# Substitutions in a nanobody directed at ribosomal protein L7ae-like

Target, a 50S ribosomal protein L7ae-like protein from Eubacteriales: MEQRLRHPTDRVVGVKQVLRAVRDGKATRVFLCKDADEFLYRQVESLCQEKRVPLQIMDSMKELGKLCLVGVDTAAAALLK

Starting nanobody, numbered sequentially along its chain: DVQLVESGGGSVQAGGSLRLSCAASGRISDYDAMAWFRQAPGKEREFVVAINWRIDYISYADSVKGRFTISVDNAKDTVYLQMNSLKPEDTAVYYCAAINITPDGSGYDAYWGLGTQVTVSS

Backbone model:
């Protein structure tokens, strides 16, 4: 699961892109960091619950950014169908 | 930058209803989302509800779900919050916000209104 985060064609990174992917039924799993801002966290969590997309809680934005091989802290990422 | 003015606050007995308005000086549809937050004395400002134009989704805080409803009048650039079944715990200053999520999606910019007081008595 997490190894696919390394591949840009298999995933999207960032709350905006994650929300769009979940809305459009393109996300198979979402990773959401517990240290993300509460507003952003709530947006992702609520939409995943509504759309019944599996949600995995991550400990830190720094680690999720590393898993996705991006140079910034990352609040959420999603694997694509 | 948009200016936001809330109105409609007041005092009400528990179980009652209030309707808040948020008048914007610019096009509310130009933002990613419009939201209501609230702040009770001695507490951090907390999320209440947001309507997100980019994903066509309304998200509510668990504490208000089923009791509060957000709505918009795009022609008037005005956002509303209908608050039903009010509880003393809903006592707070309510703030309207226009929100743009940052391009990297790790944060957001918010433009805050001045706030309107809601007081719910037992």
């Amino acid at each position: 699961m997490e190894q696919r985060l390394r591949h840009p064609t298999d995933r999207v990174v960032g709350v905006k892109q994650v929300l769009r992917a979940v809305r459009d039924g393109k996300a198979t799993r979402v990773f959401l960091c517990k240290d993300a801002d509460e507003f952003l966290y709530r947006q992702v969590e609520s939409l995943c619950q509504e759309k019944r997309v599996p949600l995995q809680i991550m400990d830190s934005m720094k680690e999720l950014g590393k898993l996705c091989l991006v140079g910034v802290d990352t609040a959420a990422a999603a694997l694509l169908k | 930058d948009v200016q936001l003015v809330e109105s409609g606050g007041g005092s009400v007995q528990a179980g009652g209803s209030l309707r808040l308005s948020c008048a914007a000086s610019g096009r509310i549809s130009d933002y990613d989302a419009m939201a209501w937050f609230r702040q009770a004395p001695g507490k951090e400002r907390e999320f209440v509800v947001a309507i997100n134009w980019r994903i066509d989704y309304i998200s509510y805080a668990d504490s208000v779900k089923g009791r509060f409803t957000i709505s918009v009048d795009n022609a008037k650039d005005t956002v509303y919050l209908q608050m039903n079944s009010l509880k003393p715990e809903d006592t707070a200053v309510y703030y309207c916000a226009a929100i743009n999520i940052t391009p990297d999606g790790s944060g957001y910019d918010a433009y805050w209104g001045l706030g309107t007081q809601v007081t719910v008595s037992s």

The site was largely helical. One target helix supplied Phe39, Leu40, Arg42, Gln43, Ser46, Leu47 and Glu50, and another supplied Val15, Lys16, Leu19 and Arg23, with Asp37 and Asp73 in nearby loops. The starting nanobody met this surface with all three CDRs and part of its framework. All structures and effects on binding described here were computed, not measured.

## Asp104Tyr

Asp104Tyr, in CDR3, ranked higher than the starting design and became the reference. The aspartate had only grazed target Gly14, and the tyrosine only grazed Gln17. Binder Ile101 gained contact with target Phe39, while binder Gly105 lost its backbone hydrogen bond to Val15. These small shifts offered no clear explanation.

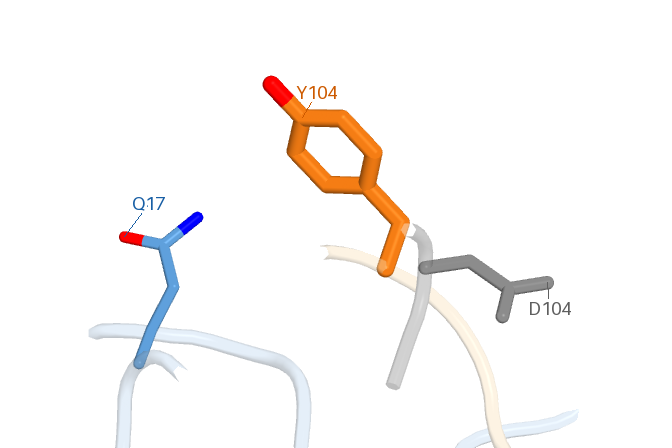
Asp104Tyr near target Gln17, with the old side chain gray, the new one orange and target residues blue. Here and below, any dashes link polar atoms that lie close in one sampled model; only those that persist from model to model count as bonds in the text.

## Tyr57Phe

In CDR2, Tyr57Phe was predicted to bind more tightly and was carried forward. The tyrosine had hydrogen-bonded to the backbone of target Ser46 and lain against Ser46 and Glu50. Phenylalanine gave up the bond but also reached Leu47, and binder Tyr108 gained a hydrogen bond to target Asp37. Nonpolar packing on this helix may have been worth more than the hydroxyl.

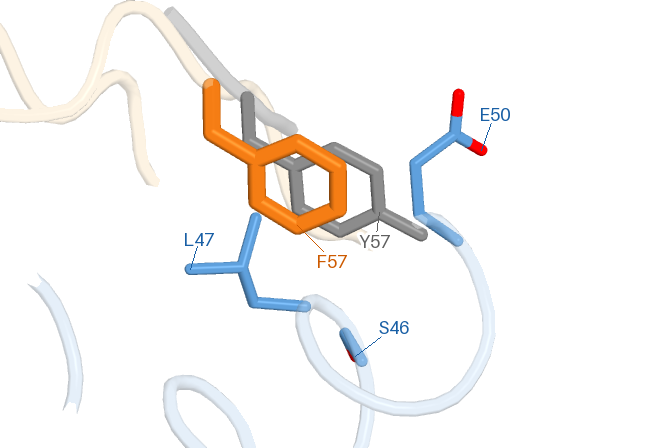
Tyr57Phe beside target Ser46, Leu47 and Glu50.

## Tyr31Phe

Tyr31Phe, in CDR1, left the ranking essentially unchanged and was not kept. Neither ring made steady contact with the target. Elsewhere, binder Tyr60 gained a backbone hydrogen bond to target Arg42, and the bond from Tyr108 to Asp37 disappeared.

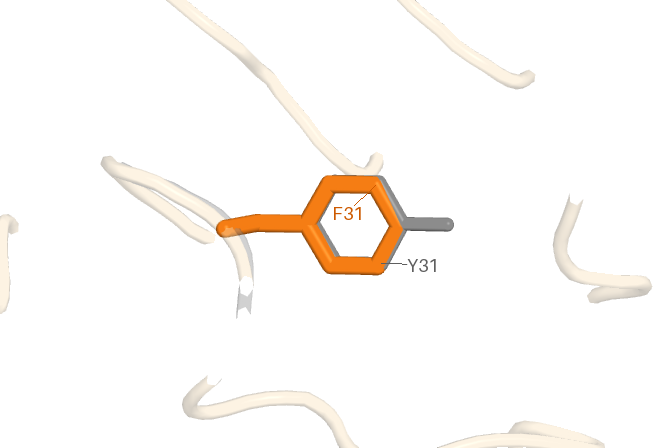
Tyr31Phe, with no target residue close enough to draw.

## Tyr104Phe

Tyr104Phe was computed to be neutral, so tyrosine stayed. Where tyrosine had brushed target Val13 and Gln17, phenylalanine settled against Val13, Val70 and Val72, while binder Ser106 lost contact with target Met61. The valines were chemically suitable partners, but reaching them brought no net predicted benefit.

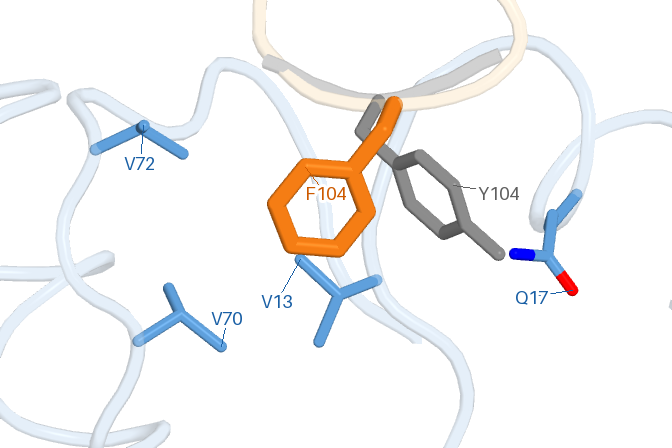
Tyr104Phe among target Val13, Gln17, Val70 and Val72.

## Tyr108Arg

The CDR3 substitution Tyr108Arg ranked level with the reference and was set aside. Tyrosine had hydrogen-bonded to target Asp37 and packed against Asp37, Phe39 and Leu40. Arginine lost Phe39, kept the other two and formed a salt bridge with Asp37. The charge pair plausibly compensated for the lost aromatic contact.

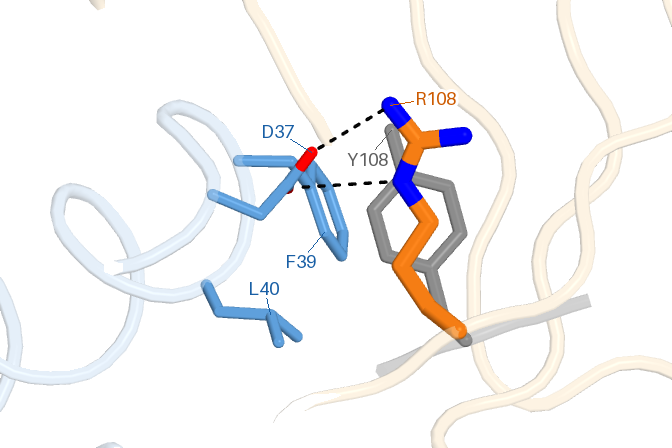
Tyr108Arg with target Asp37, Phe39 and Leu40.

## Tyr104His

With Tyr104His, predicted binding hardly moved, and the reference stood. Histidine replaced the glancing contacts of tyrosine with a hydrogen bond to target Gln17, and binder Ser106 again lost Met61. Three different rings had now ranked alike, suggesting that this position depended on no particular contact.

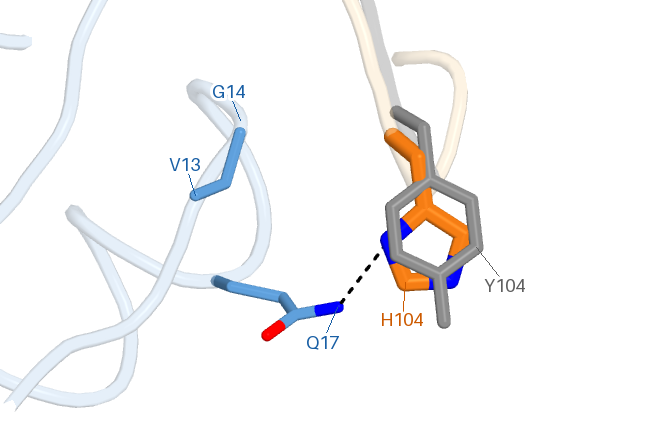
Tyr104His near target Val13, Gly14 and Gln17.

## Arg54Glu

Reversing a CDR2 charge with Arg54Glu gave neither a predicted gain nor a loss, and arginine was retained. Glutamate preserved the backbone hydrogen bond to target Arg23, added packing against Lys16 and Arg20, and made a salt bridge to Arg20. An acid complements this basic patch, but exposed ion pairs compete with water and may contribute little.

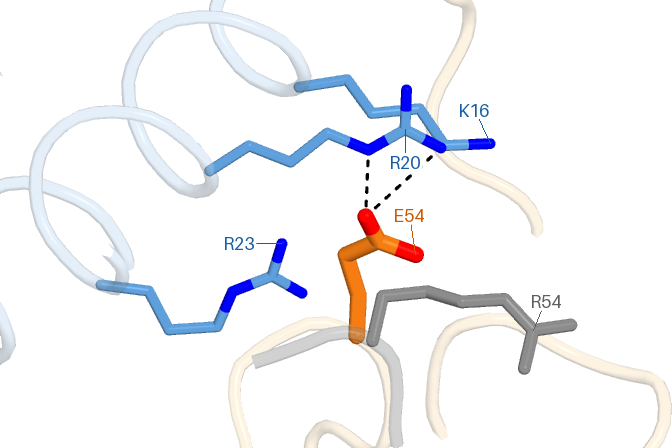
Arg54Glu facing target Lys16, Arg20 and Arg23.

## Ile55Tyr and Ile99Asp

Ile55Tyr in CDR2, combined with Ile99Asp in CDR3, ranked far lower and was discarded. Ile55 had rested against target Leu19 and Arg23, and Ile99 against Phe39. The variant could not be placed reliably on the target, so its contacts were unknown. Tyrosine may have been too bulky, or aspartate ill suited to an aromatic neighbor, but the two effects could not be separated.

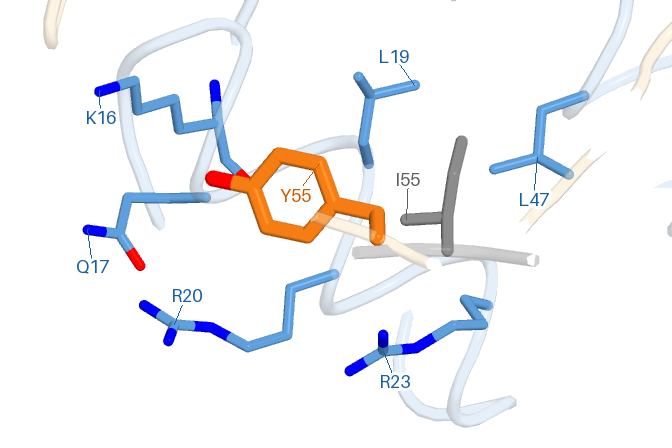
Ile55Tyr, one of the paired substitutions, with target Lys16, Gln17, Leu19, Arg20, Arg23 and Leu47.

## Gly105Asn

Gly105Asn, in CDR3, was equivalent by the score and was not adopted. Glycine had lightly touched target Gly14, Val15 and the stretch from Val72 to Ala75, whereas asparagine skimmed only Gly14 and Val15. The loop apparently had room for a side chain without profiting from one.

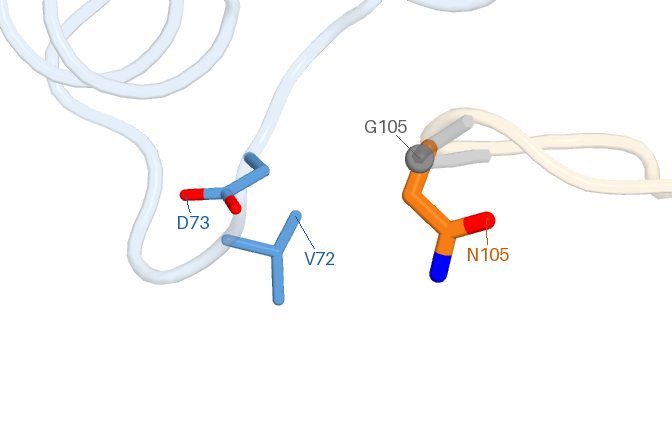
Gly105Asn near target Val72 and Asp73.

## Ser106His

Next along CDR3, Ser106His made no appreciable difference to the ranking, and serine remained. Histidine kept the contact with target Met61, extended to Asp73 and Ala75, and hydrogen-bonded to the Asp73 backbone. Binder Gly105 also gained a backbone hydrogen bond to Ala75. The added contacts at this edge of the site did not translate into a predicted gain.

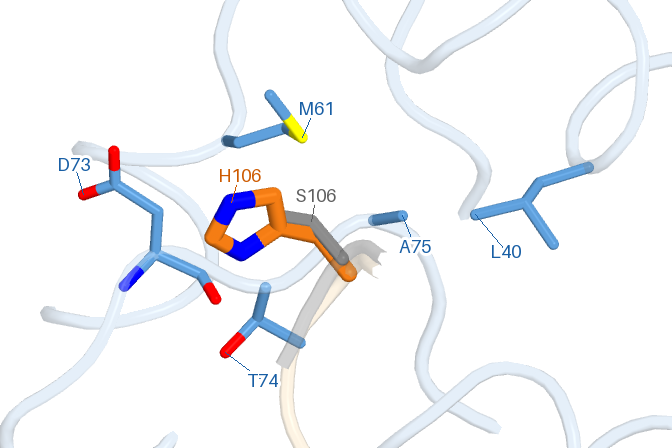
Ser106His with target Leu40, Met61, Asp73, Thr74 and Ala75.

## Ile99Leu

Ile99Leu was predicted to bind about as well as the reference, which was left as it was. Both isomers packed against target Phe39, so an aliphatic side chain of this size seemed sufficient regardless of its branching.

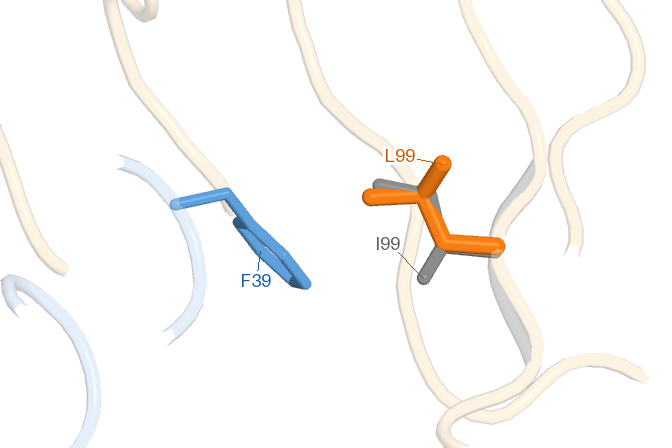
Ile99Leu against target Phe39.

## Ala33Phe

Ala33Phe, in CDR1, produced a large predicted gain and became the reference. Alanine had made no steady target contact, whereas the new ring packed against Phe39 and Gln43. The gain came although binder Ile101 lost Phe39, Ser106 lost Met61 and Tyr108 lost its hydrogen bond to Asp37. The ring probably filled space left open beside Phe39, burying nonpolar surface in the middle of the interface.

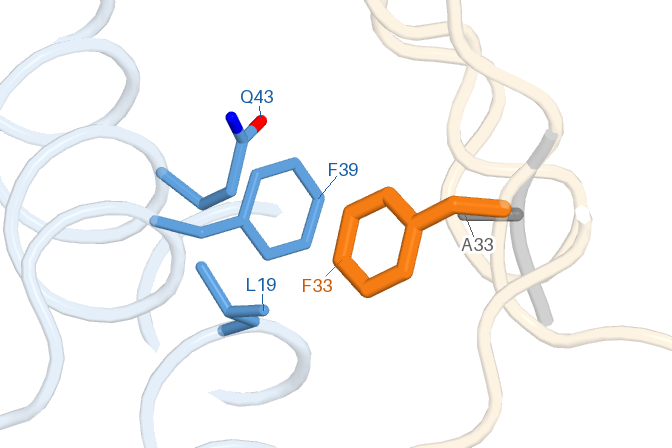
Ala33Phe with target Leu19, Phe39 and Gln43.

## Ser59Gly and Tyr108Asn

Together, Ser59Gly in CDR2 and Tyr108Asn in CDR3 were computed to be strongly unfavorable and were dropped. Glycine lost the hydrogen bond from serine to target Gln43. Asparagine hydrogen-bonded to Asp37 but gave up the packing of tyrosine against Asp37, Phe39 and Leu40. Since arginine had been tolerated at 108, reach may matter there more than aromaticity, although the change at 59 could equally have caused the loss.

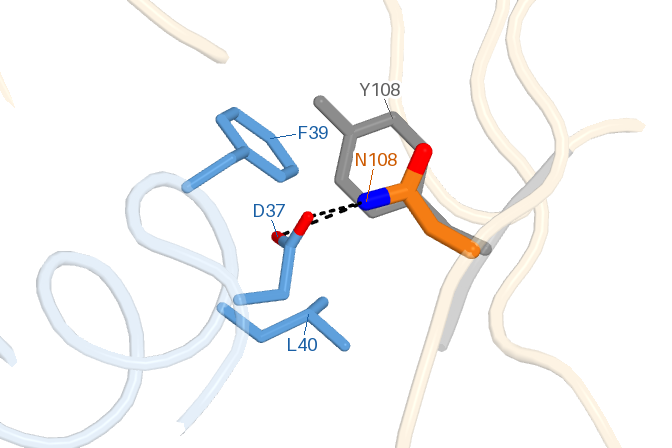
Tyr108Asn, one of the paired substitutions, with target Asp37, Phe39 and Leu40.

## Trp53Val and Tyr104Ser

The variant carrying Trp53Val in CDR2 and Tyr104Ser in CDR3 was superior by the score, and both substitutions were carried forward. Neither tryptophan nor valine at 53 held a steady target contact, and serine at 104 lost even the slight touch of tyrosine on Gly14. The contacts did not account for the result, and neither substitution could be credited alone. A ring at 104 was evidently dispensable, so the earlier predicted gain there may have come from removing the aspartate.

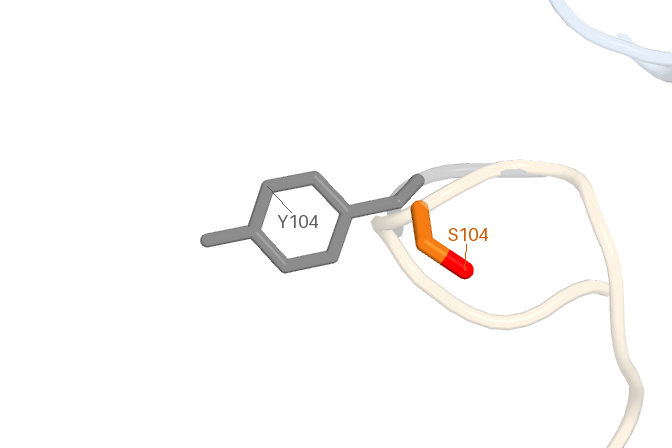
Tyr104Ser, one of the paired substitutions, with no target residue close enough to draw.

## Phe33Gly

Phe33Gly, in CDR1, was predicted to bind far more weakly, and phenylalanine was kept. Glycine lost the packing against target Phe39 and Gln43. Binder Asn52 took over the hydrogen bond to Gln43 from Ser59, which now touched Arg42, and binder Phe47 reached Glu38. Meanwhile, binder Ile55 lost Leu47 and Ile101 lost Val15. Removing the ring seemed both to empty the space and to shift the surrounding interface.

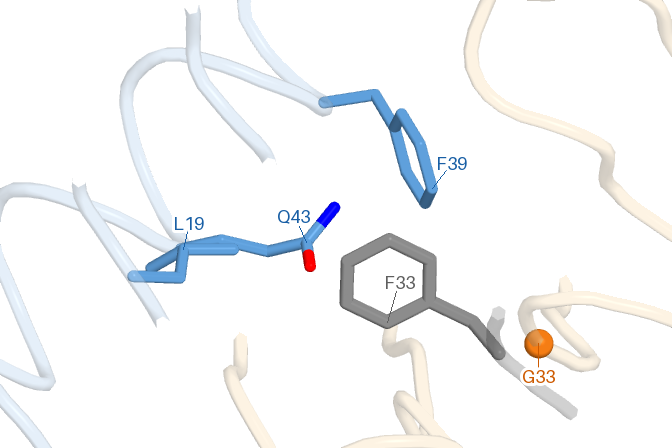
Phe33Gly with target Leu19, Phe39 and Gln43.

## Phe33Asn

Phe33Asn ranked lower and was not kept, though the predicted loss was smaller than with glycine. Asparagine still touched target Phe39 and exchanged packing on Gln43 for a hydrogen bond. Again binder Asn52 engaged Gln43 in place of Ser59, Phe47 reached Glu38, and Ile55 lost Leu47. A smaller polar side chain apparently replaced only part of what the ring provided.

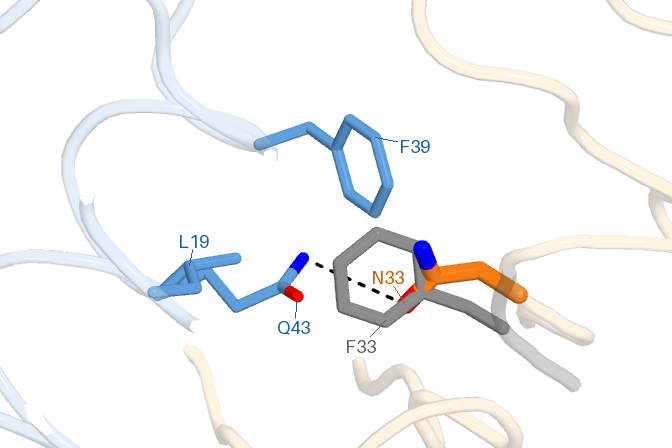
Phe33Asn with target Leu19, Phe39 and Gln43.

## The resulting design

The best design carried Ala33Phe, Trp53Val, Tyr57Phe and Asp104Ser. It ranked far higher than the start, and its interface was predicted with confidence.

Final sequence: DVQLVESGGGSVQAGGSLRLSCAASGRISDYDFMAWFRQAPGKEREFVVAINVRIDFISYADSVKGRFTISVDNAKDTVYLQMNSLKPEDTAVYYCAAINITPSGSGYDAYWGLGTQVTVSS

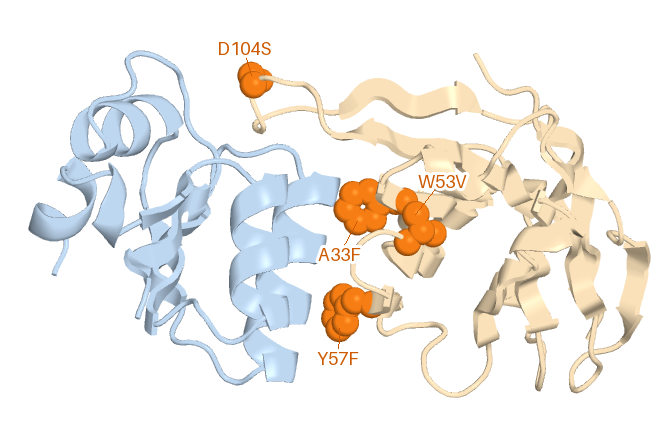
The final complex, with the target pale blue, the binder pale orange and side chains that differ from the start as orange spheres.

## What this target wants from a binder

The predictions favored a nonpolar enclosure around target Phe39, formed by binder Phe33, Phe37, Phe47, Ala50, Ile99 and Tyr108. The clearest preference was at 33, where phenylalanine outranked alanine, glycine and asparagine. Position 99 accepted isoleucine or leucine, and 108 accepted tyrosine or arginine, both long enough to reach Asp37 and Leu40. Near target Leu47, phenylalanine was preferred to tyrosine at 57, alongside Ile55.

The final model also held a salt bridge from binder Asp32 to Lys16, a hydrogen bond from Ser59 to Gln43 and a backbone hydrogen bond from Gly105 to Val15, though their separate worth was not established. Extra contacts from positions 54, 104 and 106 did not in themselves improve the ranking.

The predictions argued against small or polar residues at 33 and aspartate at 104. They also disfavored Ile55Tyr with Ile99Asp, and Ser59Gly with Tyr108Asn, each tested only as a pair.